Biochemist: The target is holo-[acyl-carrier-protein] synthase from the Parcubacteria group: MIGIDIADIKRFKKIKQEDFSLWEKVFTDSEWEYCFNKPNPSQHLAGIFASKEAVMKAVGSDIMKRYDLIEVTHDGNGKPNVVLKTKEIHKLEISISHDGGLAIAVAIKIK

The starting antibody Fv, numbered sequentially along each chain, is: VH: EVQLVESGGGLVKPGGSLKLSCAASGFTIDDYSMSWVRQTPEKRLELVAHIHFIGGLTYYPDTVKGRFTISRDNAKNTLYLQMSSLKSEDTAMYYCTRDDESSGSVEYWGQGTTLTVSS VL: DIVMTQSHKFMSTSVGDRVSITCKASQDVGNFLAWYQQRPGQSPKLLIYSASNRHTGVPDRFTGSGSGTDFTFTISSVQAEDLAVYYCQQRYKQIFTFGGGTKLEIK

Predicted starting complex, target first:
């Protein structure tokens, strides 16, 4: 199965690093730290949000709106990966891009 | 101009159900976090339901969790509160509210609608 | 839940006086604190956000201060229209909570 999502970066522009307690249902503290160590945190926040939405679409109803079950990580080269905390084991690949005020993510369920 | 108009309040017996509505104008409800806040006869202010503009995530205090559901209809630009298993403690004035996008504080309050739960 | 405590339920004052209302949080809420005014028969109205910032159109006589757990709301020169109940509110969490309110009575 495949999921795709687009997020408007503008919706994330007013989020400040000290706001984490308001966003803890959406972002993990590792994701938060990653984003706020970047020059443009809002585009990375939007990218991670779009990735979670794409993963939900690829996996389906068991994780719908369960942002807490999805963690986006990055390896040493900045490649995004997803960790799922679901009952069933799912293998997914994700890709994230941003341009023109939008973040886009795709998630592909591997068998 | 931002306006929030609540309706649907009334007298309900314990264990009953009621749905409140909040007609919004001057903004698109999908773009803002919104809440239902009640004021008890003792004048205490209490959040009863919150819906976040990102992802439509909902938040409920334990006092109402499982009994109350916040929702919205974007086509009608209307916020709802579905209440079930009502108790006498739910008697209050119910306000529809919208957050300020910059501060996250509650910027706009409706005029309120009254729920009375009584035998 | 974060408990917000306003130690005085009632305060009596005269026009022209300076009055301060206190609010204490059960845990550190940083500056995520707002103050609201509710005049008789009206809905609450935002006065102060982020502990010390006046909301648009709020007169200069209203000020807020504090951070962490201890907060103060001050009216520098009380006017007759300031007869109201004043509430503090934390927004450190999405499940926000209010103080019990302080009713200001004008002689």
């Amino acid at each position: 199965m495949i999921g795709i999502d687009i997020a408007d970066i503008k919706r994330f522009k007013k989020i400040k690093q000290e706001d984490f307690s308001l966003w803890e249902k959406v972002f993990t503290d590792s994701e938060w730290e990653y984003c706020f160590n970047k020059p443009n945190p809002s585009q990375h926040l939007a990218g991670i949000f779009a990735s979670k939405e794409a993963v939900m679409k690829a996996v389906g109803s068991d994780i719908m709106k369960r942002y807490d079950l999805i963690e986006v990580t990055h390896d040493g080269n900045g490649k995004p990966n997803v960790v799922l905390k679901t009952k069933e084991i799912h293998k997914l690949e994700i890709s994230i891009s941003h341009d023109g005020g939008l973040a886009i993510a795709v998630a592909i369920k591997i068998k | 101009e931002v306006q929030l108009v609540e309706s649907g309040g009334g007298l309900v017996k314990p264990g009953g159900s009621l749905k409140l509505s909040c007609a919004a104008s001057g903004f698109t409800i999908d773009d803002y976090s919104m809440s239902w806040v009640r004021q008890t006869p003792e004048k205490r202010l209490e959040l009863v339901a919150h819906i976040h503009f990102i992802g439509g995530l909902t938040y409920y205090p334990d006092t109402v969790k499982g009994r109350f559901t916040i929702s919205r209809d974007n086509a009608k630009n209307t916020l709802y509160l579905q209440m079930s298993s009502l108790k006498s403690e739910d008697t209050a004035m119910y306000y529809c509210t919208r957050d300020d996008e910059s501060s996250g504080s509650v910027e706009y309050w409706g005029q309120g609608t009254t729920l009375t739960v009584s035998s | 839940d974060i408990v917000m405590t306003q130690s005085h339920k009632f305060m009596s004052t005269s026009v022209g006086d300076r009055v301060s209302i206190t609010c204490k949080a059960s845990q550190d809420v940083g500056n995520f604190l707002a103050w609201y005014q509710q005049r008789p028969g009206q809905s609450p109205k935002l006065l102060i956000y982020s502990a010390s910032n006046r909301h648009t159109g709020v007169p200069d006589r209203f000020t807020g201060s504090g951070s962490g757990t201890d907060f103060t709301f001050t009216i520098s020169s009380v006017q007759a229209e300031d007869l109201a109940v004043y509430y503090c509110q934390q927004r450190y969490k999405q499940i926000f909570t209010f103080g019990g309110g302080t009713k200001l009575e004008i002689k």

Structural biologist: All structures and outcomes here are computed predictions, not laboratory measurements.

Biochemist: What does heavy-chain L57→F + light-chain K93→R do?

Structural biologist: Computed binding goes down sharply. In the starting design, heavy-chain L57 in CDR-H2 rests against target Y67, and light-chain K93 in CDR-L3 forms a salt bridge with target E24. This candidate has no reliably placed complex, so its contacts cannot show which swap is responsible.

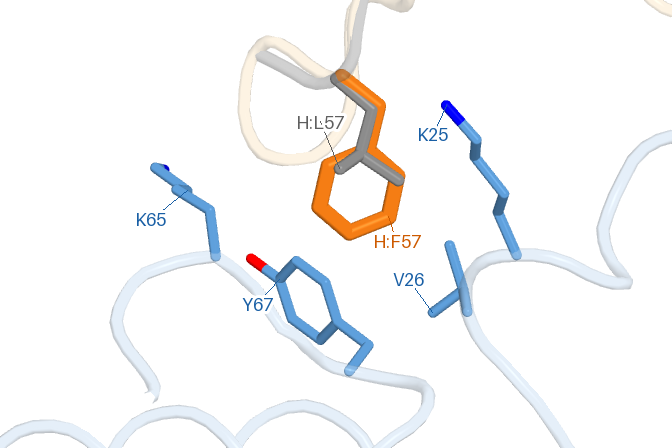
Heavy-chain L57→F is overlaid on the earlier pose near target K25 and Y67, with the old side chain gray, the new one orange and target residues blue. In every panel, a dashed line is a polar contact in that particular model; the text goes by what most predictions agree on, which may be fewer bonds.

Biochemist: And heavy-chain L57→F alone?

Structural biologist: It is a far poorer predicted binder than the starting design, again without a dependable pose. This swap is enough to account for the previous loss. The space beside target Y67 may suit leucine but not a larger, rigid ring.

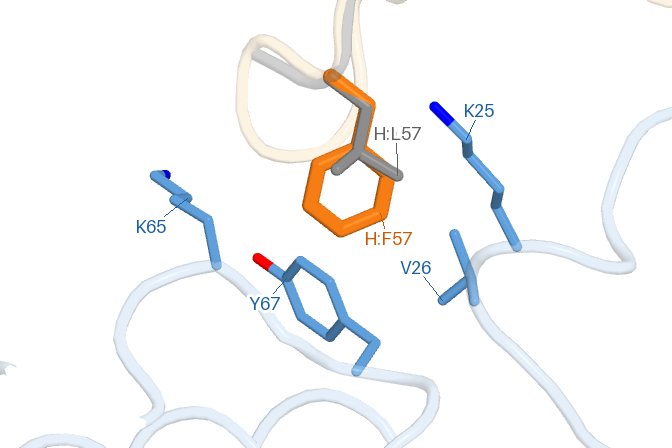
Heavy-chain L57→F is overlaid on the earlier pose beside target K25, V26, K65 and Y67.

Biochemist: What about heavy-chain Y59→S?

Structural biologist: That is expected to hurt badly. This CDR-H2 tyrosine lies against target K25, and with serine the binding arrangement becomes uncertain. Serine is probably too small to replace a ring covering the lysine's hydrocarbon stem.

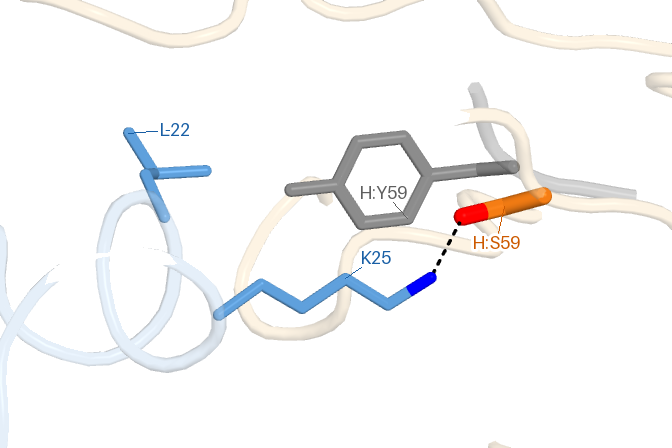
Heavy-chain Y59→S is shown with target L22 and K25.

Biochemist: How does light-chain Y92→Q fare?

Structural biologist: It is inferior to the starting design by the score. The CDR-L3 tyrosine leans on target S21 and makes a backbone hydrogen bond to it. Glutamine keeps that bond and adds another but loses the packing, which suggests that the ring's surface is worth more than the extra polar contact.

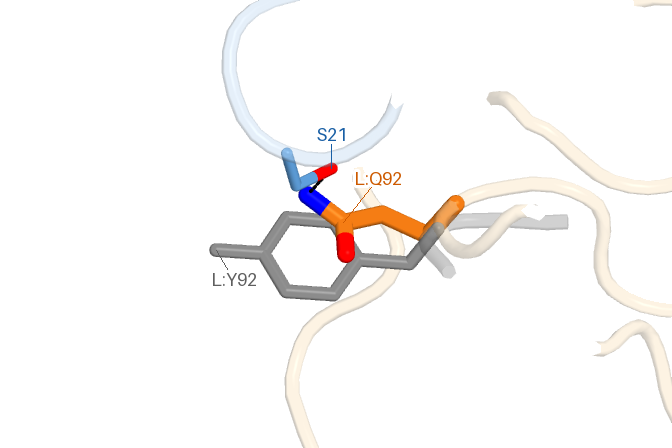
Light-chain Y92→Q is shown beside target S21.

Biochemist: What happens with heavy-chain H52→Y + G55→E?

Structural biologist: The pair is predicted to destabilize the complex greatly. In CDR-H2, H52 originally touches target W23, while the backbone of G55 hydrogen-bonds to target K65. Both swaps add bulk and could crowd the interface, but no trustworthy pose emerges, and their effects cannot be separated.

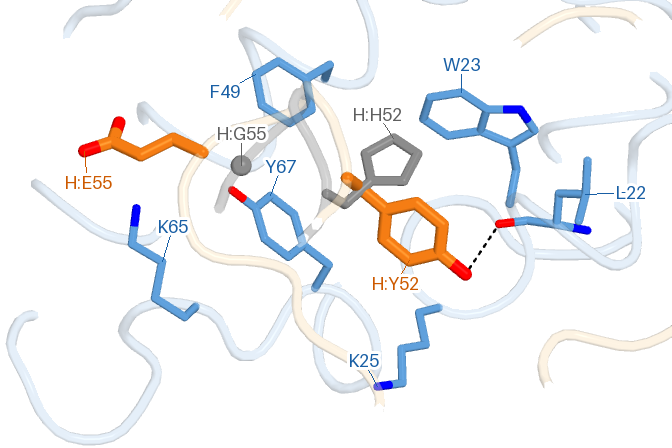
Heavy-chain H52→Y + G55→E appears with target W23, F49, K65 and Y67.

Biochemist: And heavy-chain D30→S + E101→F?

Structural biologist: This candidate is far inferior by the score. Beforehand, D30 in CDR-H1 makes a backbone hydrogen bond to target R11, and E101 in CDR-H3 grazes target K14. Removing two negative charges near these basic residues may weaken the attraction, though the new geometry is too uncertain to tell.

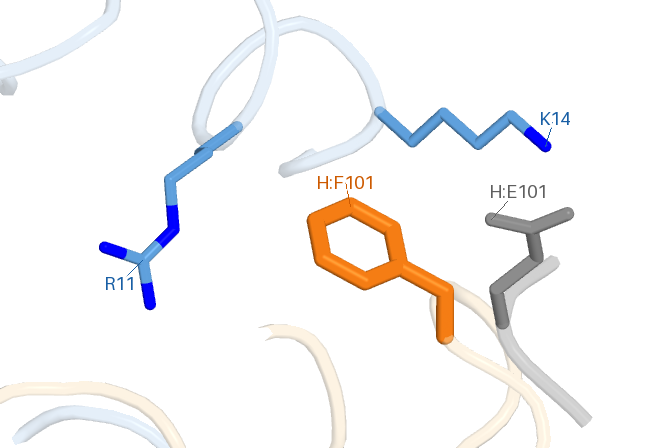
Heavy-chain E101→F is shown near target R11 and K14.

Biochemist: What does heavy-chain G55→Q do by itself?

Structural biologist: Computed binding drops steeply. The glycine's backbone bond to target K65 cannot be followed into this candidate, whose placement is unreliable. Glutamine is uncharged, so side-chain length may be the trouble, as it may be for glutamate here.

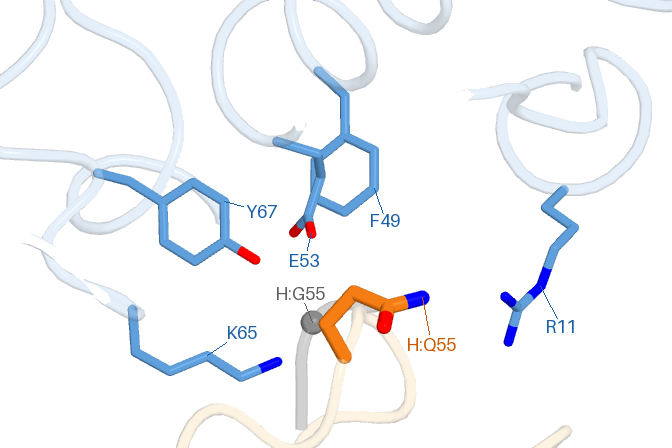
Heavy-chain G55→Q is overlaid on the earlier pose among target F49, K65 and Y67.

Biochemist: How about heavy-chain S102→G?

Structural biologist: It is expected to hurt a great deal, leaving the starting sequence as the best design so far. This CDR-H3 serine only brushes target K14, yet with glycine no convincing complex is predicted. The contacts do not explain that, although glycine might loosen the loop.

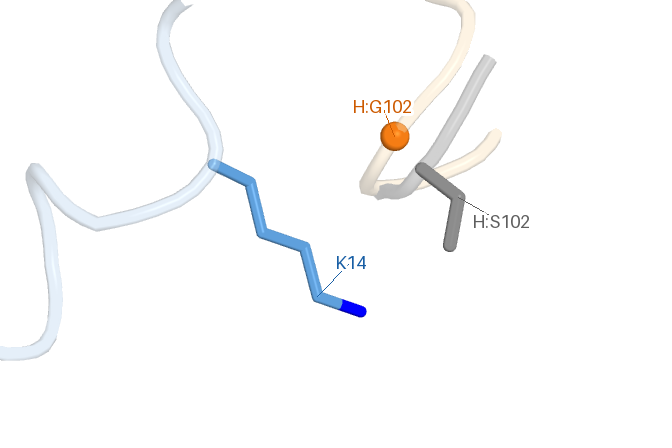
Heavy-chain S102→G is shown next to target K14.

Biochemist: What comes of heavy-chain G55→A + light-chain F32→K?

Structural biologist: Computed binding goes up, making this the best design so far, and both swaps carry forward. Heavy-chain A55 retains the backbone bond to target K65 and now nestles against target F49 and Y67, so a methyl group seems to fit where longer side chains do not. Light-chain position 32, in CDR-L1, trades a ring resting on target E18 for a salt bridge to target D19, a sensible match for an acidic patch. Either swap or both could supply the gain.

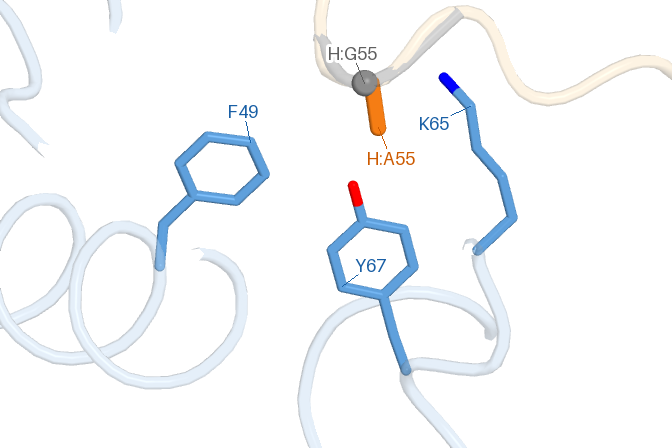
Heavy-chain G55→A appears with target F49, K65 and Y67.

Biochemist: On that background, what does heavy-chain Y59→F + light-chain K93→E do?

Structural biologist: It gives a poorer predicted binder. Heavy-chain F59 still covers target K25, but light-chain E93 loses the salt bridge to target E24 and only skims target L22. The charge reversal looks the likelier cause, though the missing tyrosine hydroxyl could also matter.

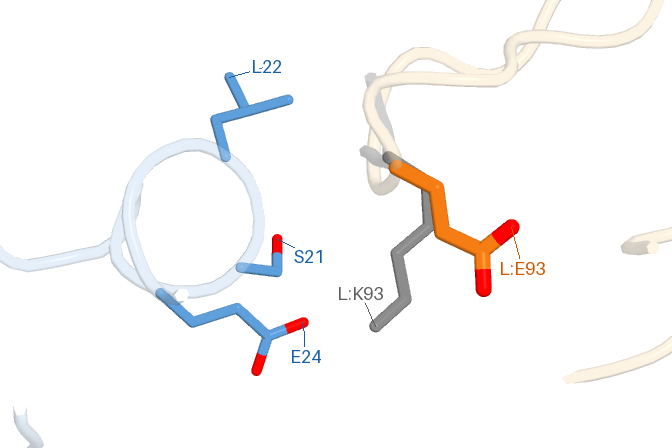
Light-chain K93→E is shown with target S21, L22 and E24.

Biochemist: And heavy-chain F53→Y?

Structural biologist: That is predicted to stabilize the complex and joins the best design so far. This CDR-H2 residue keeps its backbone bond and packing with target R11, adds a hydrogen bond to that arginine's backbone, and touches target W23. Nearby, target K25 gains a backbone bond from heavy-chain T58 and loses contact with heavy-chain L57. The hydroxyl plausibly helps by adding an anchor without sacrificing the ring.

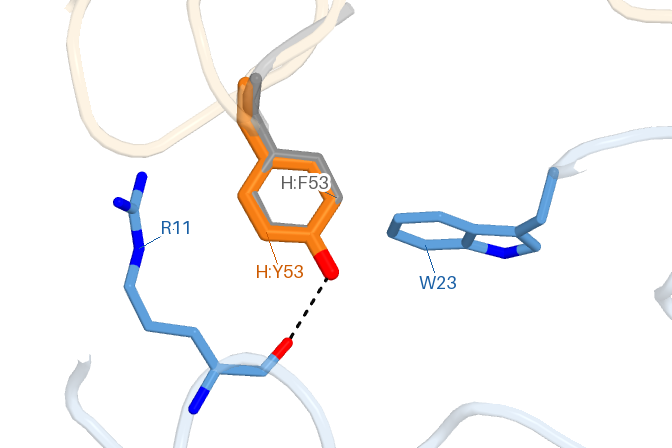
Heavy-chain F53→Y is shown beside target R11 and W23.

Biochemist: What about its neighbor, heavy-chain I54→Y?

Structural biologist: Computed binding falls far below that of the best design so far. Isoleucine sits among target R11, F12, W23 and F49, a largely aromatic pocket. Tyrosine hydrogen-bonds to the backbone of target D8 but loses W23, and the bond from heavy-chain T58 to target K25 disappears. The pocket apparently prefers a compact, nonpolar side chain.

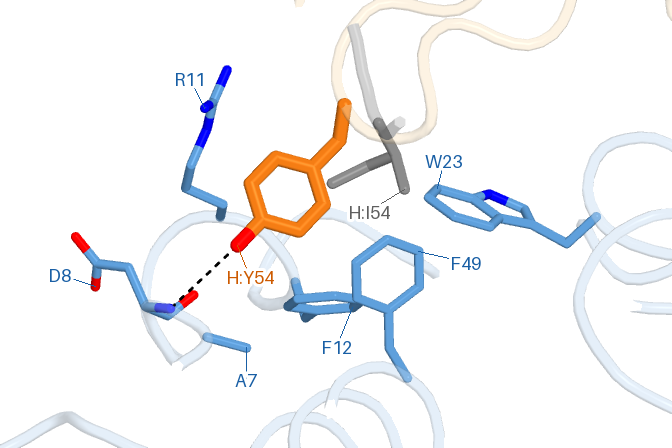
Heavy-chain I54→Y appears among target D8, R11, F12, W23 and F49.

Biochemist: How does heavy-chain Y59→R compare?

Structural biologist: It is a much poorer predicted binder. Arginine still lies along target K25 but puts two positive charges close together, while contact with target K14 shifts from heavy-chain E101 to S102. Taken with the serine result, this suggests that the position needs bulk without positive charge.

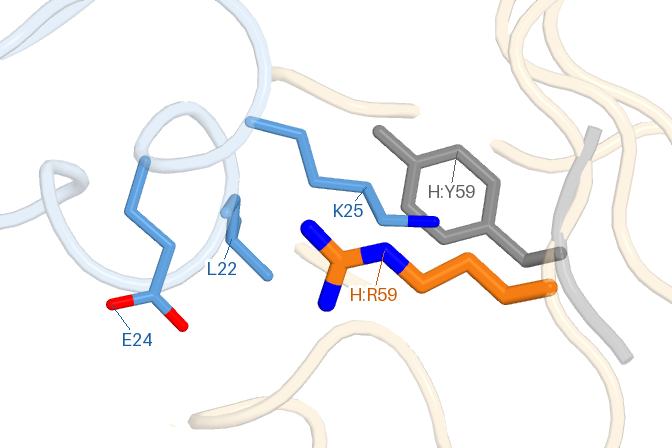
Heavy-chain Y59→R is shown with target L22, E24 and K25.

Biochemist: What happens with heavy-chain Y53→F + light-chain K93→R?

Structural biologist: The pair is expected to hurt. Heavy-chain F53 still touches target R11 and W23 but lacks the hydroxyl's bond to the R11 backbone. Light-chain R93 preserves the salt bridge to target E24. The lost hydroxyl is the likelier explanation, given its earlier benefit, and arginine's own effect remains unknown.

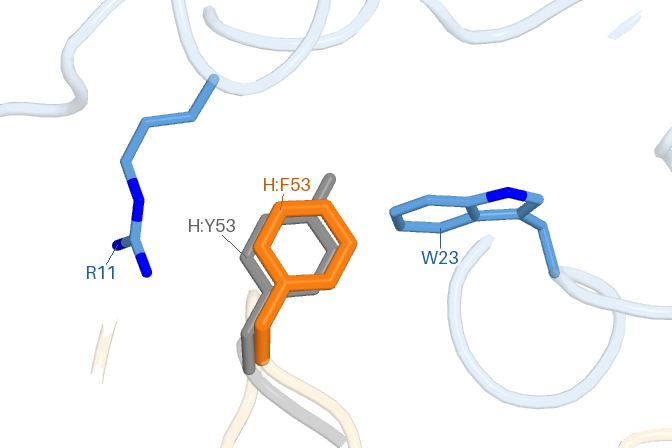
Heavy-chain Y53→F is shown against target R11 and W23.

Biochemist: And heavy-chain H52→Q + light-chain Q94→N?

Structural biologist: This candidate is superior by the score, so both swaps are kept. Heavy-chain Q52 maintains contact with target W23 and adds a hydrogen bond to the backbone of target L22. The shorter light-chain N94, in CDR-L3, still touches L22 and bonds to its backbone.

Elsewhere, heavy-chain D30 and D31 gain salt bridges to target R11, and D31 adds a backbone bond to target K14. Heavy-chain A55 loses contact with target F49, and heavy-chain T58 its bond to target K25. The interface seems to resettle, and neither swap can be credited alone.

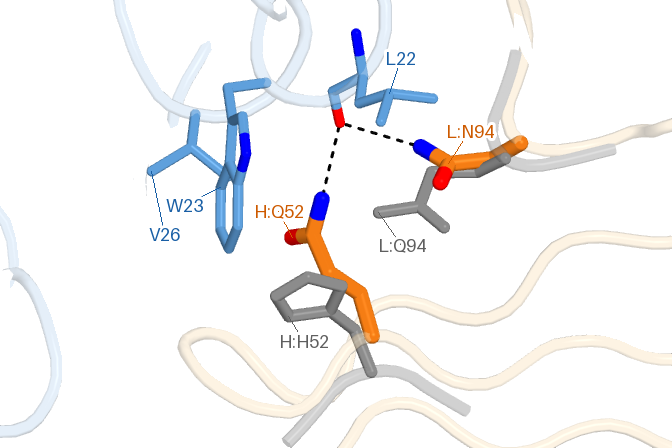
Heavy-chain H52→Q + light-chain Q94→N appears with target L22, W23 and V26.

Biochemist: Which design is best overall?

Structural biologist: The one combining heavy-chain H52→Q + F53→Y + G55→A with light-chain F32→K + Q94→N. It is a far better predicted binder than the starting design, with a confidently modelled interface.

Its sequence is: VH: EVQLVESGGGLVKPGGSLKLSCAASGFTIDDYSMSWVRQTPEKRLELVAHIQYIAGLTYYPDTVKGRFTISRDNAKNTLYLQMSSLKSEDTAMYYCTRDDESSGSVEYWGQGTTLTVSS VL: DIVMTQSHKFMSTSVGDRVSITCKASQDVGNKLAWYQQRPGQSPKLLIYSASNRHTGVPDRFTGSGSGTDFTFTISSVQAEDLAVYYCQQRYKNIFTFGGGTKLEIK

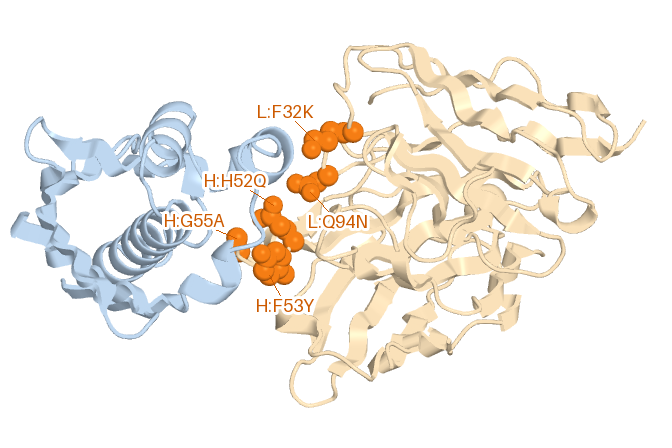
The whole final complex shows the target in pale blue, the binder in pale orange and the side chains that differ from the start as orange spheres.

Biochemist: What does this target want from a binder?

Structural biologist: The predictions favor a core built on heavy-chain CDR-H2. Compact, hydrophobic I54 fills the pocket lined by target F12, W23 and F49, while heavy-chain Y53 offers target R11 both a ring and a hydroxyl. Leucine at heavy-chain 57 and tyrosine at 59 cover target Y67 and K25. Glutamine at heavy-chain 52 and alanine at 55 also appear suitable, though the evidence for each comes from paired swaps.

Around that core, the favored design matches charges: heavy-chain D30 and D31 face target R11, and light-chain K32 and K93 face target D19 and E24. An aromatic ring at light-chain 92 and an amide at 94 hold target S21 and L22.

The predictions argue against long side chains at heavy-chain 55, aromatic rings at 54 or 57, a small or positive residue at 59, and glycine at 102. They also disfavor losing the ring at light-chain 92 and, less certainly, placing an acid at light-chain 93. An added hydrogen bond appears to pay here only when the residue keeps its existing packing.